The starting design was a nanobody (VHH) of 115 residues, directed at an acylphosphatase from Selenomonadaceae.

Target sequence: MSTVIRRYACAEGRVQGVGFRMFVRQQAVMRDITGWVKNMSDGTVTMELQGAADAVEAAFDAMRAGNMFIRVDHLTIEERALLDGERSFDVRY

Starting nanobody: QVQLVESGGGLVQAGGSLRLSCAASGFIDGFYIAAWYRQAPGKEREWVAAIQNDDSLTKYADSVKGRFTISRDNAKNTVYLQMNSLKPEDTAVYYCYVEDGGKYWGQGTQVTVSA

Residues are numbered sequentially along each chain, not by an antibody scheme. All structures and changes in binding described here were computed, not measured.

The nanobody gathered around the target's M68 and F69 loop. Framework residue W47 lay against M68, I33 of CDR1 against N67 and F69, and A50 and L57 of CDR2 against F69, with A50 also meeting M68 and L57 reaching V18. The binder's Q52 and K59 hydrogen-bonded to the backbone of V18 and M68, respectively, although K59 sat near the like-charged target R14. On the neighbouring target helix, the binder's Y32 covered M22, F23 and Q26, while the backbone of D100 in CDR3 bonded to Q26.

## Round 1: Y32F/Q52Y/T58L

Binder Y32 hydrogen-bonded to the target backbone at G19 and F23, Q52 bonded to V18 and leaned on F69, and T58 grazed F69. The predicted effect of changing all three was negative, and the variant had no reliable pose. Losing the polar groups of Y32 and Q52 may have mattered, but their roles could not be separated.

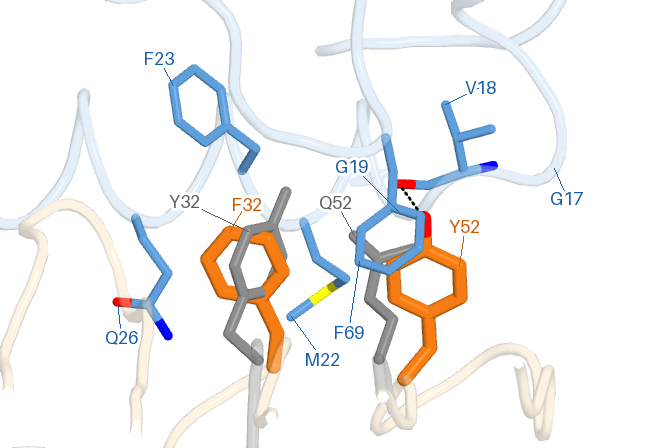
Y32F and Q52Y near target V18, G19, F23 and F69, with old side chains gray, new ones orange and target residues blue. Dashes in these pictures mark polar contacts in a single prediction; the description keeps to bonds found in a majority of the models.

## Round 2: F31Y

F31 in CDR1 had no consistent contact with the target. With a hydroxyl added, the modelled interface improved, and this became the working design. Y31 settled against target G19, M22, F23 and Q26, hydrogen-bonded to N67, and bonded to Q26 through its backbone. Meanwhile, Y32 gave up its backbone bonds and its contact with M22. Y31 seemed to have taken over the site, its ring covering the helix and its polar tip reaching the loop.

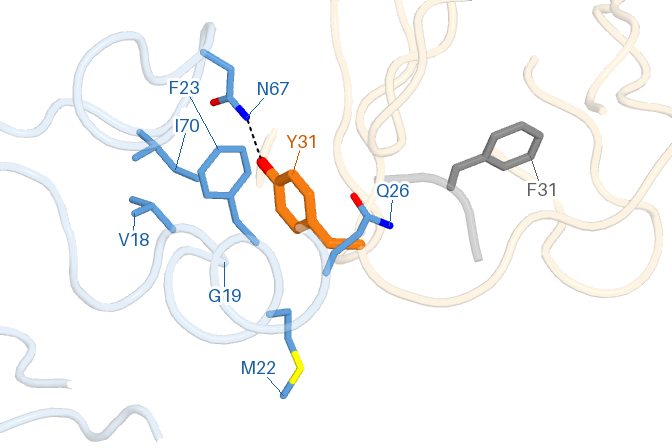
F31Y near target M22, F23, Q26 and N67, with the old binder laid onto the new pose.

## Round 3: G30Q/Y31M

Binder G30 only brushed target Q26, whereas Y31 bridged the helix and N67. The modelled interface deteriorated sharply, leaving no dependable pose. Methionine lacks both ring and hydroxyl, and replacing glycine may also have constrained CDR1.

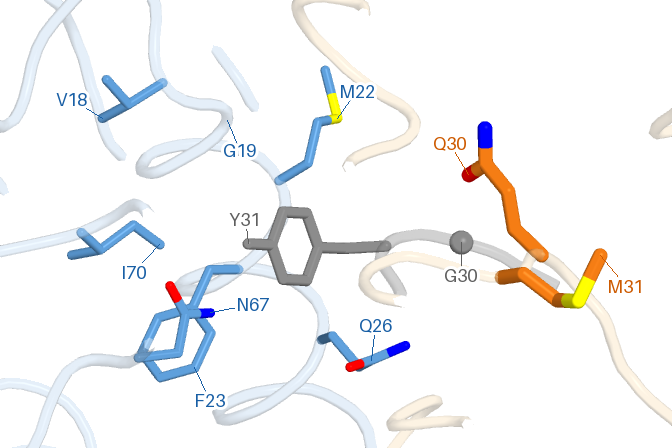
G30Q/Y31M laid onto the earlier pose, near target M22, F23, Q26 and N67.

## Round 4: G30I/L57Y/T58I

Binder G30 and T58 lay at the fringe, by target Q26 and F69, while L57 rested on V18 and F69. Together the mutations had a strongly negative predicted effect. The model could not place the variant with confidence; crowding was plausible, since all three side chains grew.

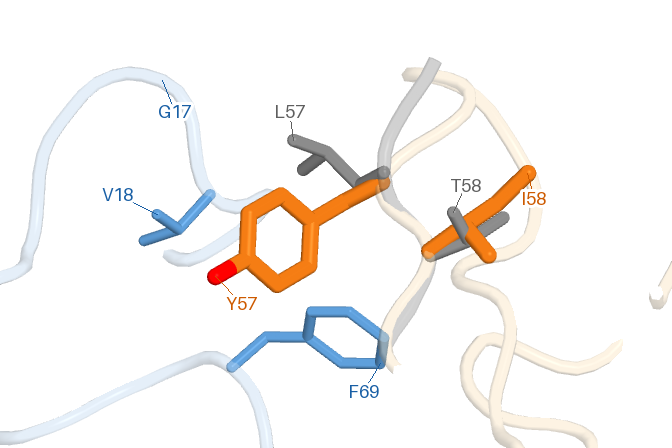
L57Y and T58I laid onto the earlier pose, near target G17, V18 and F69.

## Round 5: G101L

G101 in CDR3 skimmed target Q26, Q27 and M30. The predicted effect of leucine was neutral, and the mutation was not kept. L101 did lie against M30, but that hydrophobic contact apparently added too little here.

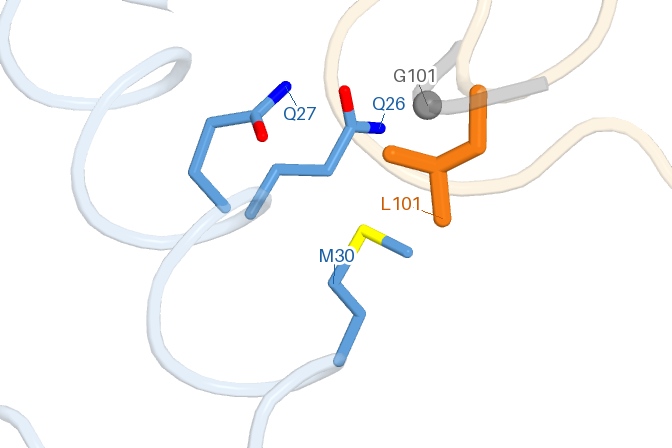
G101L beside target Q26, Q27 and M30.

## Round 6: A50D

The methyl group of binder A50 was tucked against target M68 and F69. Aspartate made the modelled interface deteriorate severely, and no trustworthy pose emerged. Burying a larger, charged group against two hydrophobic side chains probably cost both room and hydration.

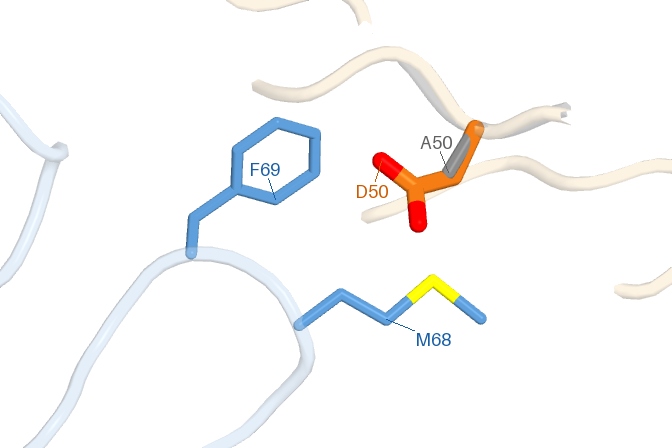
A50D laid onto the earlier pose, against target M68 and F69.

## Round 7: Y31L

This mutation replaced only the binder tyrosine spanning the target helix and N67. Its predicted effect was negative. L31 held no persistent contact, suggesting that hydrophobicity alone could not replace tyrosine's shape and hydrogen bonding.

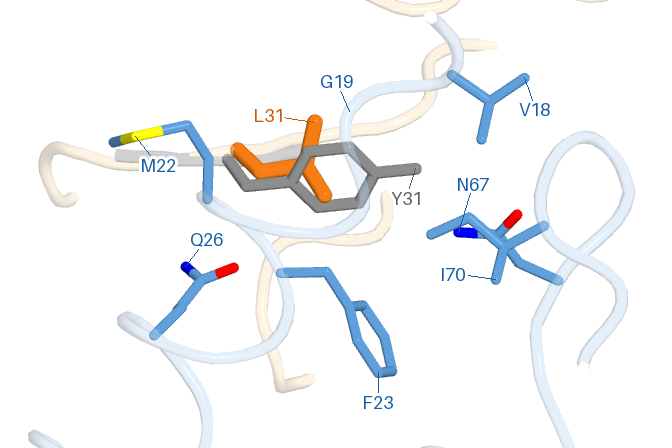
Y31L near target M22, F23, Q26 and N67.

## Round 8: Y31K/A35S/L57P

Besides Y31 on the helix, this round changed binder A35, at the edge of target M68, and L57, on V18 and F69. The modelled interface deteriorated greatly, with no credible pose. Lysine brought charge to a largely nonpolar site and proline could have distorted CDR2, though neither was tested alone.

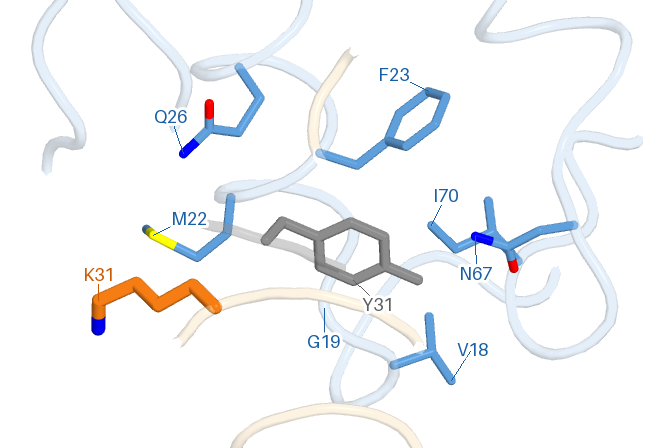
Y31K near target M22, F23, Q26 and N67.

## Round 9: D29E/L57I/D100E

Binder D29 bonded through its backbone to target Q26, D100 by now only grazed Q26, and L57 touched V18 and F69. Though all three mutations were conservative, the predicted effect was negative. E29 lost the bond, E100 remained peripheral, and I57 kept F69 but lost V18. Isoleucine's different branching may have contributed.

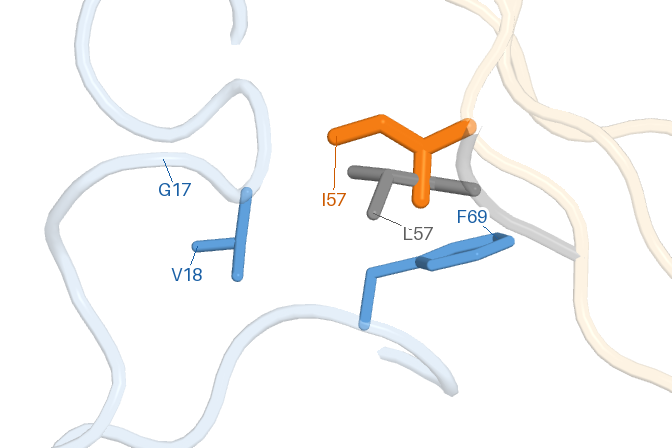
L57I near target G17, V18 and F69.

## Round 10: D29E/G101D

D29, with its backbone bond to target Q26, was changed together with G101, at the margin of the helix. The modelled interface was essentially unchanged, so the working design stayed. E29 again lost its bond, while D101 met target M30 and formed a salt bridge with target R31. Gain and loss may have cancelled, or both may have been minor.

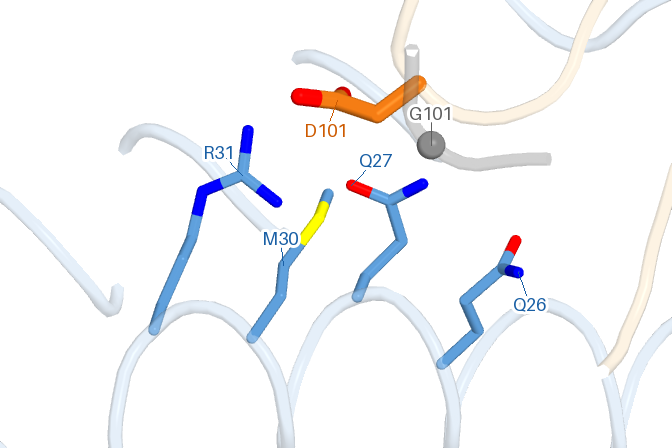
G101D near target Q26, M30 and R31.

## Round 11: L57F

Binder L57, lying across target V18 and F69, was exchanged for an aromatic residue. The modelled interface deteriorated, and the pose became uncertain. With the earlier mutations here, this suggested that the spot suited leucine's particular shape.

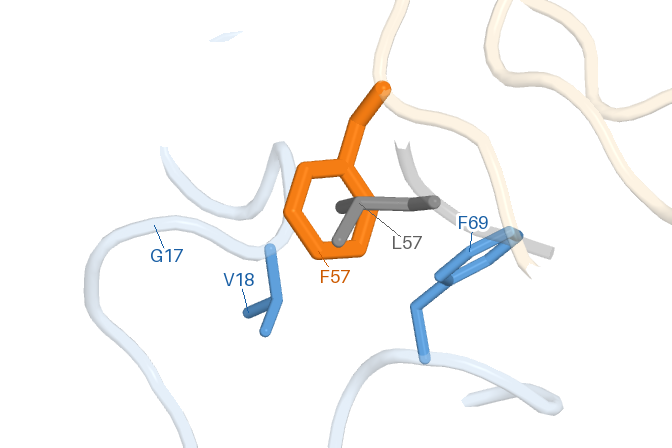
L57F near target G17, V18 and F69.

## Round 12: Q52V

Binder Q52 hydrogen-bonded to the backbone of target V18 and rested on F69. Valine had a negative predicted effect. It retained F69 but lost V18 altogether, probably because it was too short to reach both.

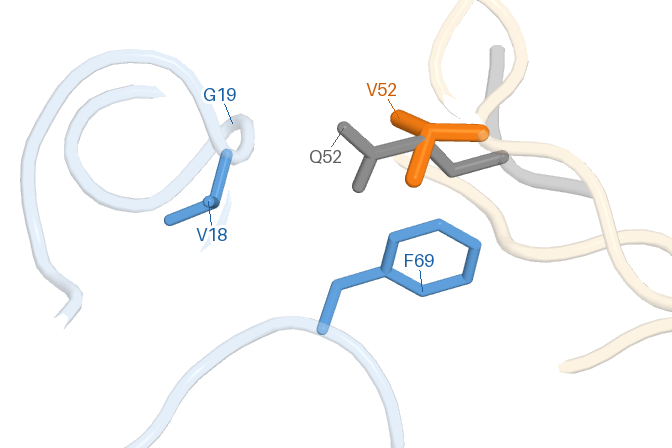
Q52V near target V18, G19 and F69.

## Round 13: D54V/D100W

D54 in CDR2 had no stable target contact, and D100 in CDR3 just brushed Q26. The predicted effect was positive, and both mutations entered the working design. V54 nestled against target G19 and M22, while W100 stayed marginal. Trading a charge for a nonpolar group beside methionine was a plausible benefit, but the pair was never separated.

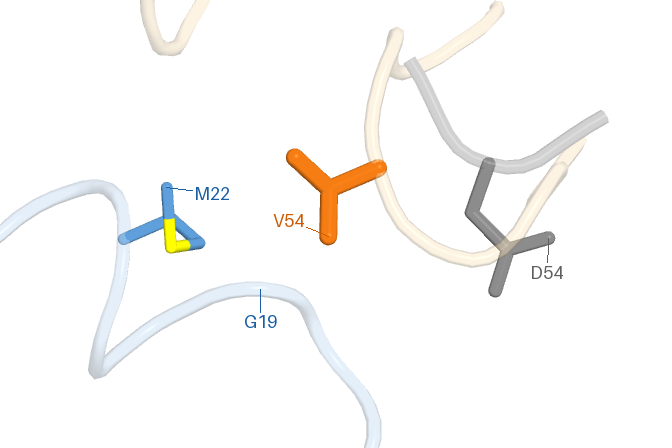
D54V beside target G19 and M22.

## Round 14: Y31F

Binder Y31 still covered the target helix and bonded to N67; this mutation restored the original phenylalanine. The modelled interface deteriorated drastically and lost its well-defined pose. Because only the hydroxyl was removed, its bond to N67 was likely central to holding the ring in place.

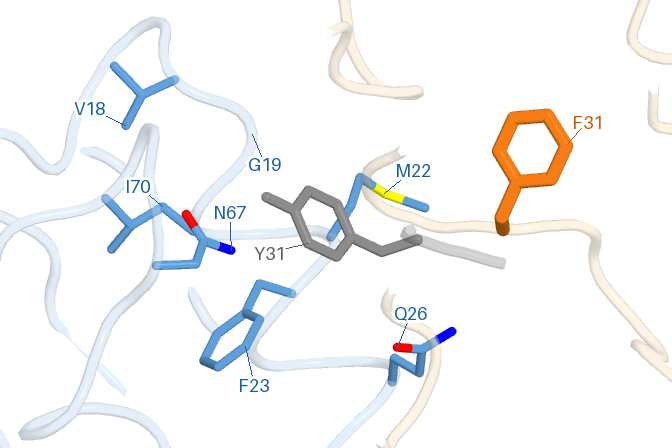
Y31F laid onto the earlier pose, near target M22, F23, Q26 and N67.

## Round 15: D55G/T58N

Binder D55 now hydrogen-bonded to the backbone of target G19, and T58 skirted F69. The predicted effect was negligible, and neither mutation was retained. G55 made no lasting contact and N58 stayed at the edge, so the lost bond appeared dispensable.

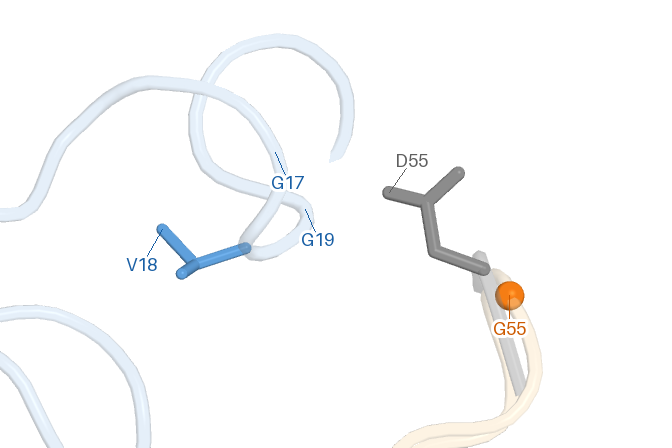
D55G near target G17, V18 and G19.

## Round 16: I51W

I51 in CDR2 had only a glancing contact with target F69. Tryptophan left the modelled interface about the same and was not adopted. Binder Y31 gained a contact with target I70, but W51 hardly met F69, suggesting that its bulk lay away from the target.

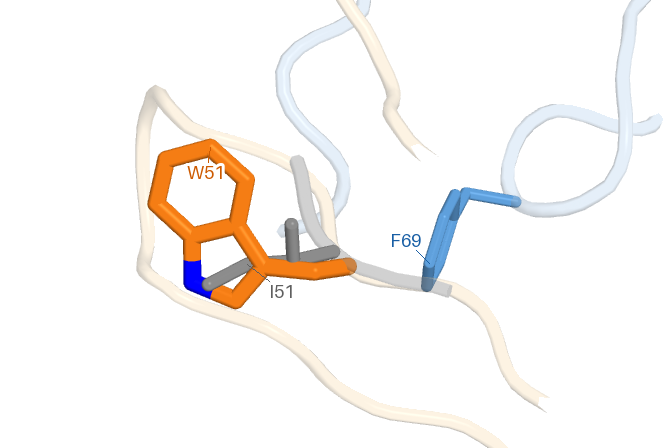
I51W near target F69.

## Round 17: Q52L/D55N/S56D

Binder Q52 and D55 bonded to the target backbone at V18 and G19, respectively, Q52 also touched F69, and S56 had no regular contact. The modelled interface improved, and all three mutations were carried forward. L52 lost the hydrogen bond but lay against both V18 and F69, N55 bonded to the backbone of G17, and D56 remained uninvolved. Binder Y31 also reached target I70. Leucine may have spanned a gap that valine could not, though no single mutation could be credited.

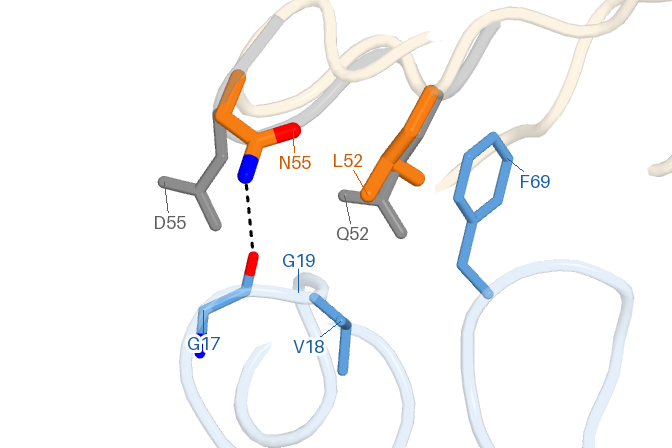
Q52L and D55N near target G17, V18, G19 and F69.

## Round 18: Y31V

Binder Y31 now touched target G19, M22, F23, Q26 and I70 and bonded to N67. The predicted effect of valine was strongly negative. V31 kept only the M22 contact and the backbone bond to Q26, presumably being too small to fill the site and unable to bond to N67.

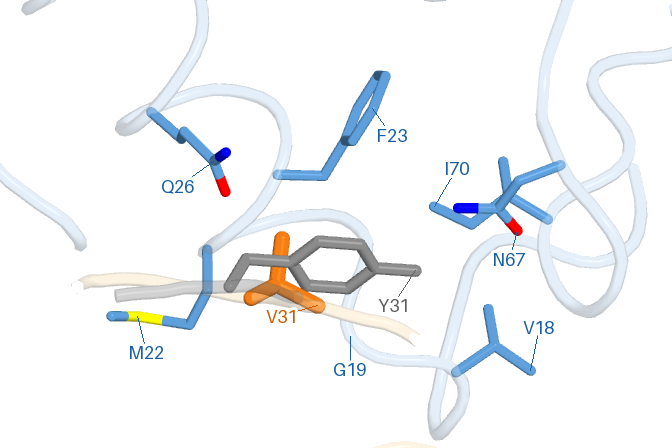
Y31V near target M22, F23, Q26, N67 and I70.

## Round 19: G101L

In the current working design, binder G101 had no sustained target contact. The predicted effect of leucine was positive, and it was kept. L101 lay against target Q26 as well as M30. The same mutation had been neutral in round 5, so intervening changes, perhaps the neighbouring W100, may have positioned it better.

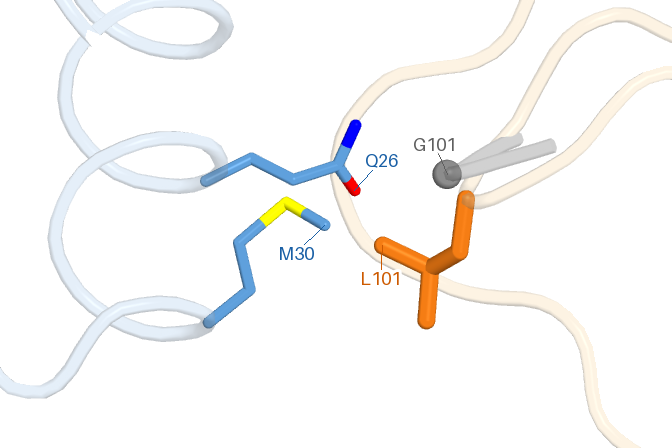
G101L beside target Q26 and M30.

## The final design

The best design carried F31Y/Q52L/D54V/D55N/S56D/D100W/G101L. Its interface was modelled with confidence and was predicted to be far better than the starting one, with W100 now hydrogen-bonding to target Q26.

Final nanobody: QVQLVESGGGLVQAGGSLRLSCAASGFIDGYYIAAWYRQAPGKEREWVAAILNVNDLTKYADSVKGRFTISRDNAKNTVYLQMNSLKPEDTAVYYCYVEWLGKYWGQGTQVTVSA

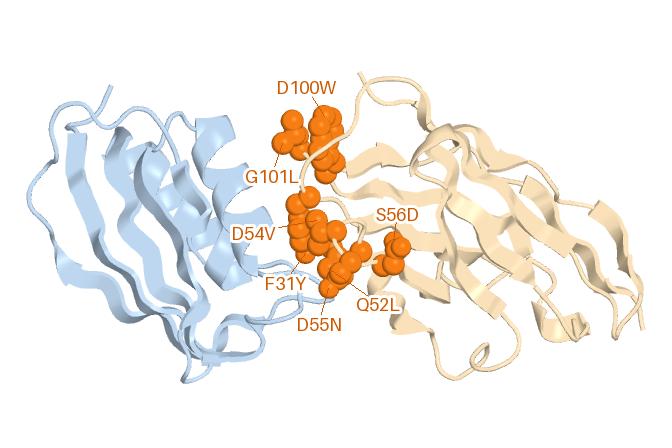
The final complex, with the target pale blue, the binder pale orange and the side chains that differ from the start as orange spheres.

## What this target wants

Above all, the predictions favored tyrosine at binder position 31, with a ring to cover target G19, M22, F23, Q26 and I70 and a hydroxyl to reach N67. Around target V18, M68 and F69, they favored closely fitted nonpolar side chains: a small alanine at 50 and leucines at 52 and 57, alongside the untested I33, W47 and K59.

At the edges, the favored design had valine at 54 against target M22, asparagine at 55 for the G17 backbone, and tryptophan and leucine at 100 and 101 by Q26 and M30. Most of these arrived in groups, and L101 helped only in the later background.

The predictions argued against replacing Y31, putting aspartate at 50, shortening 52 to valine or placing an aromatic ring at 57. Replacing binder G30 was also suspect, though never tested alone. Extra bulk at 51 and a salt bridge to target R31 brought no evident predicted gain.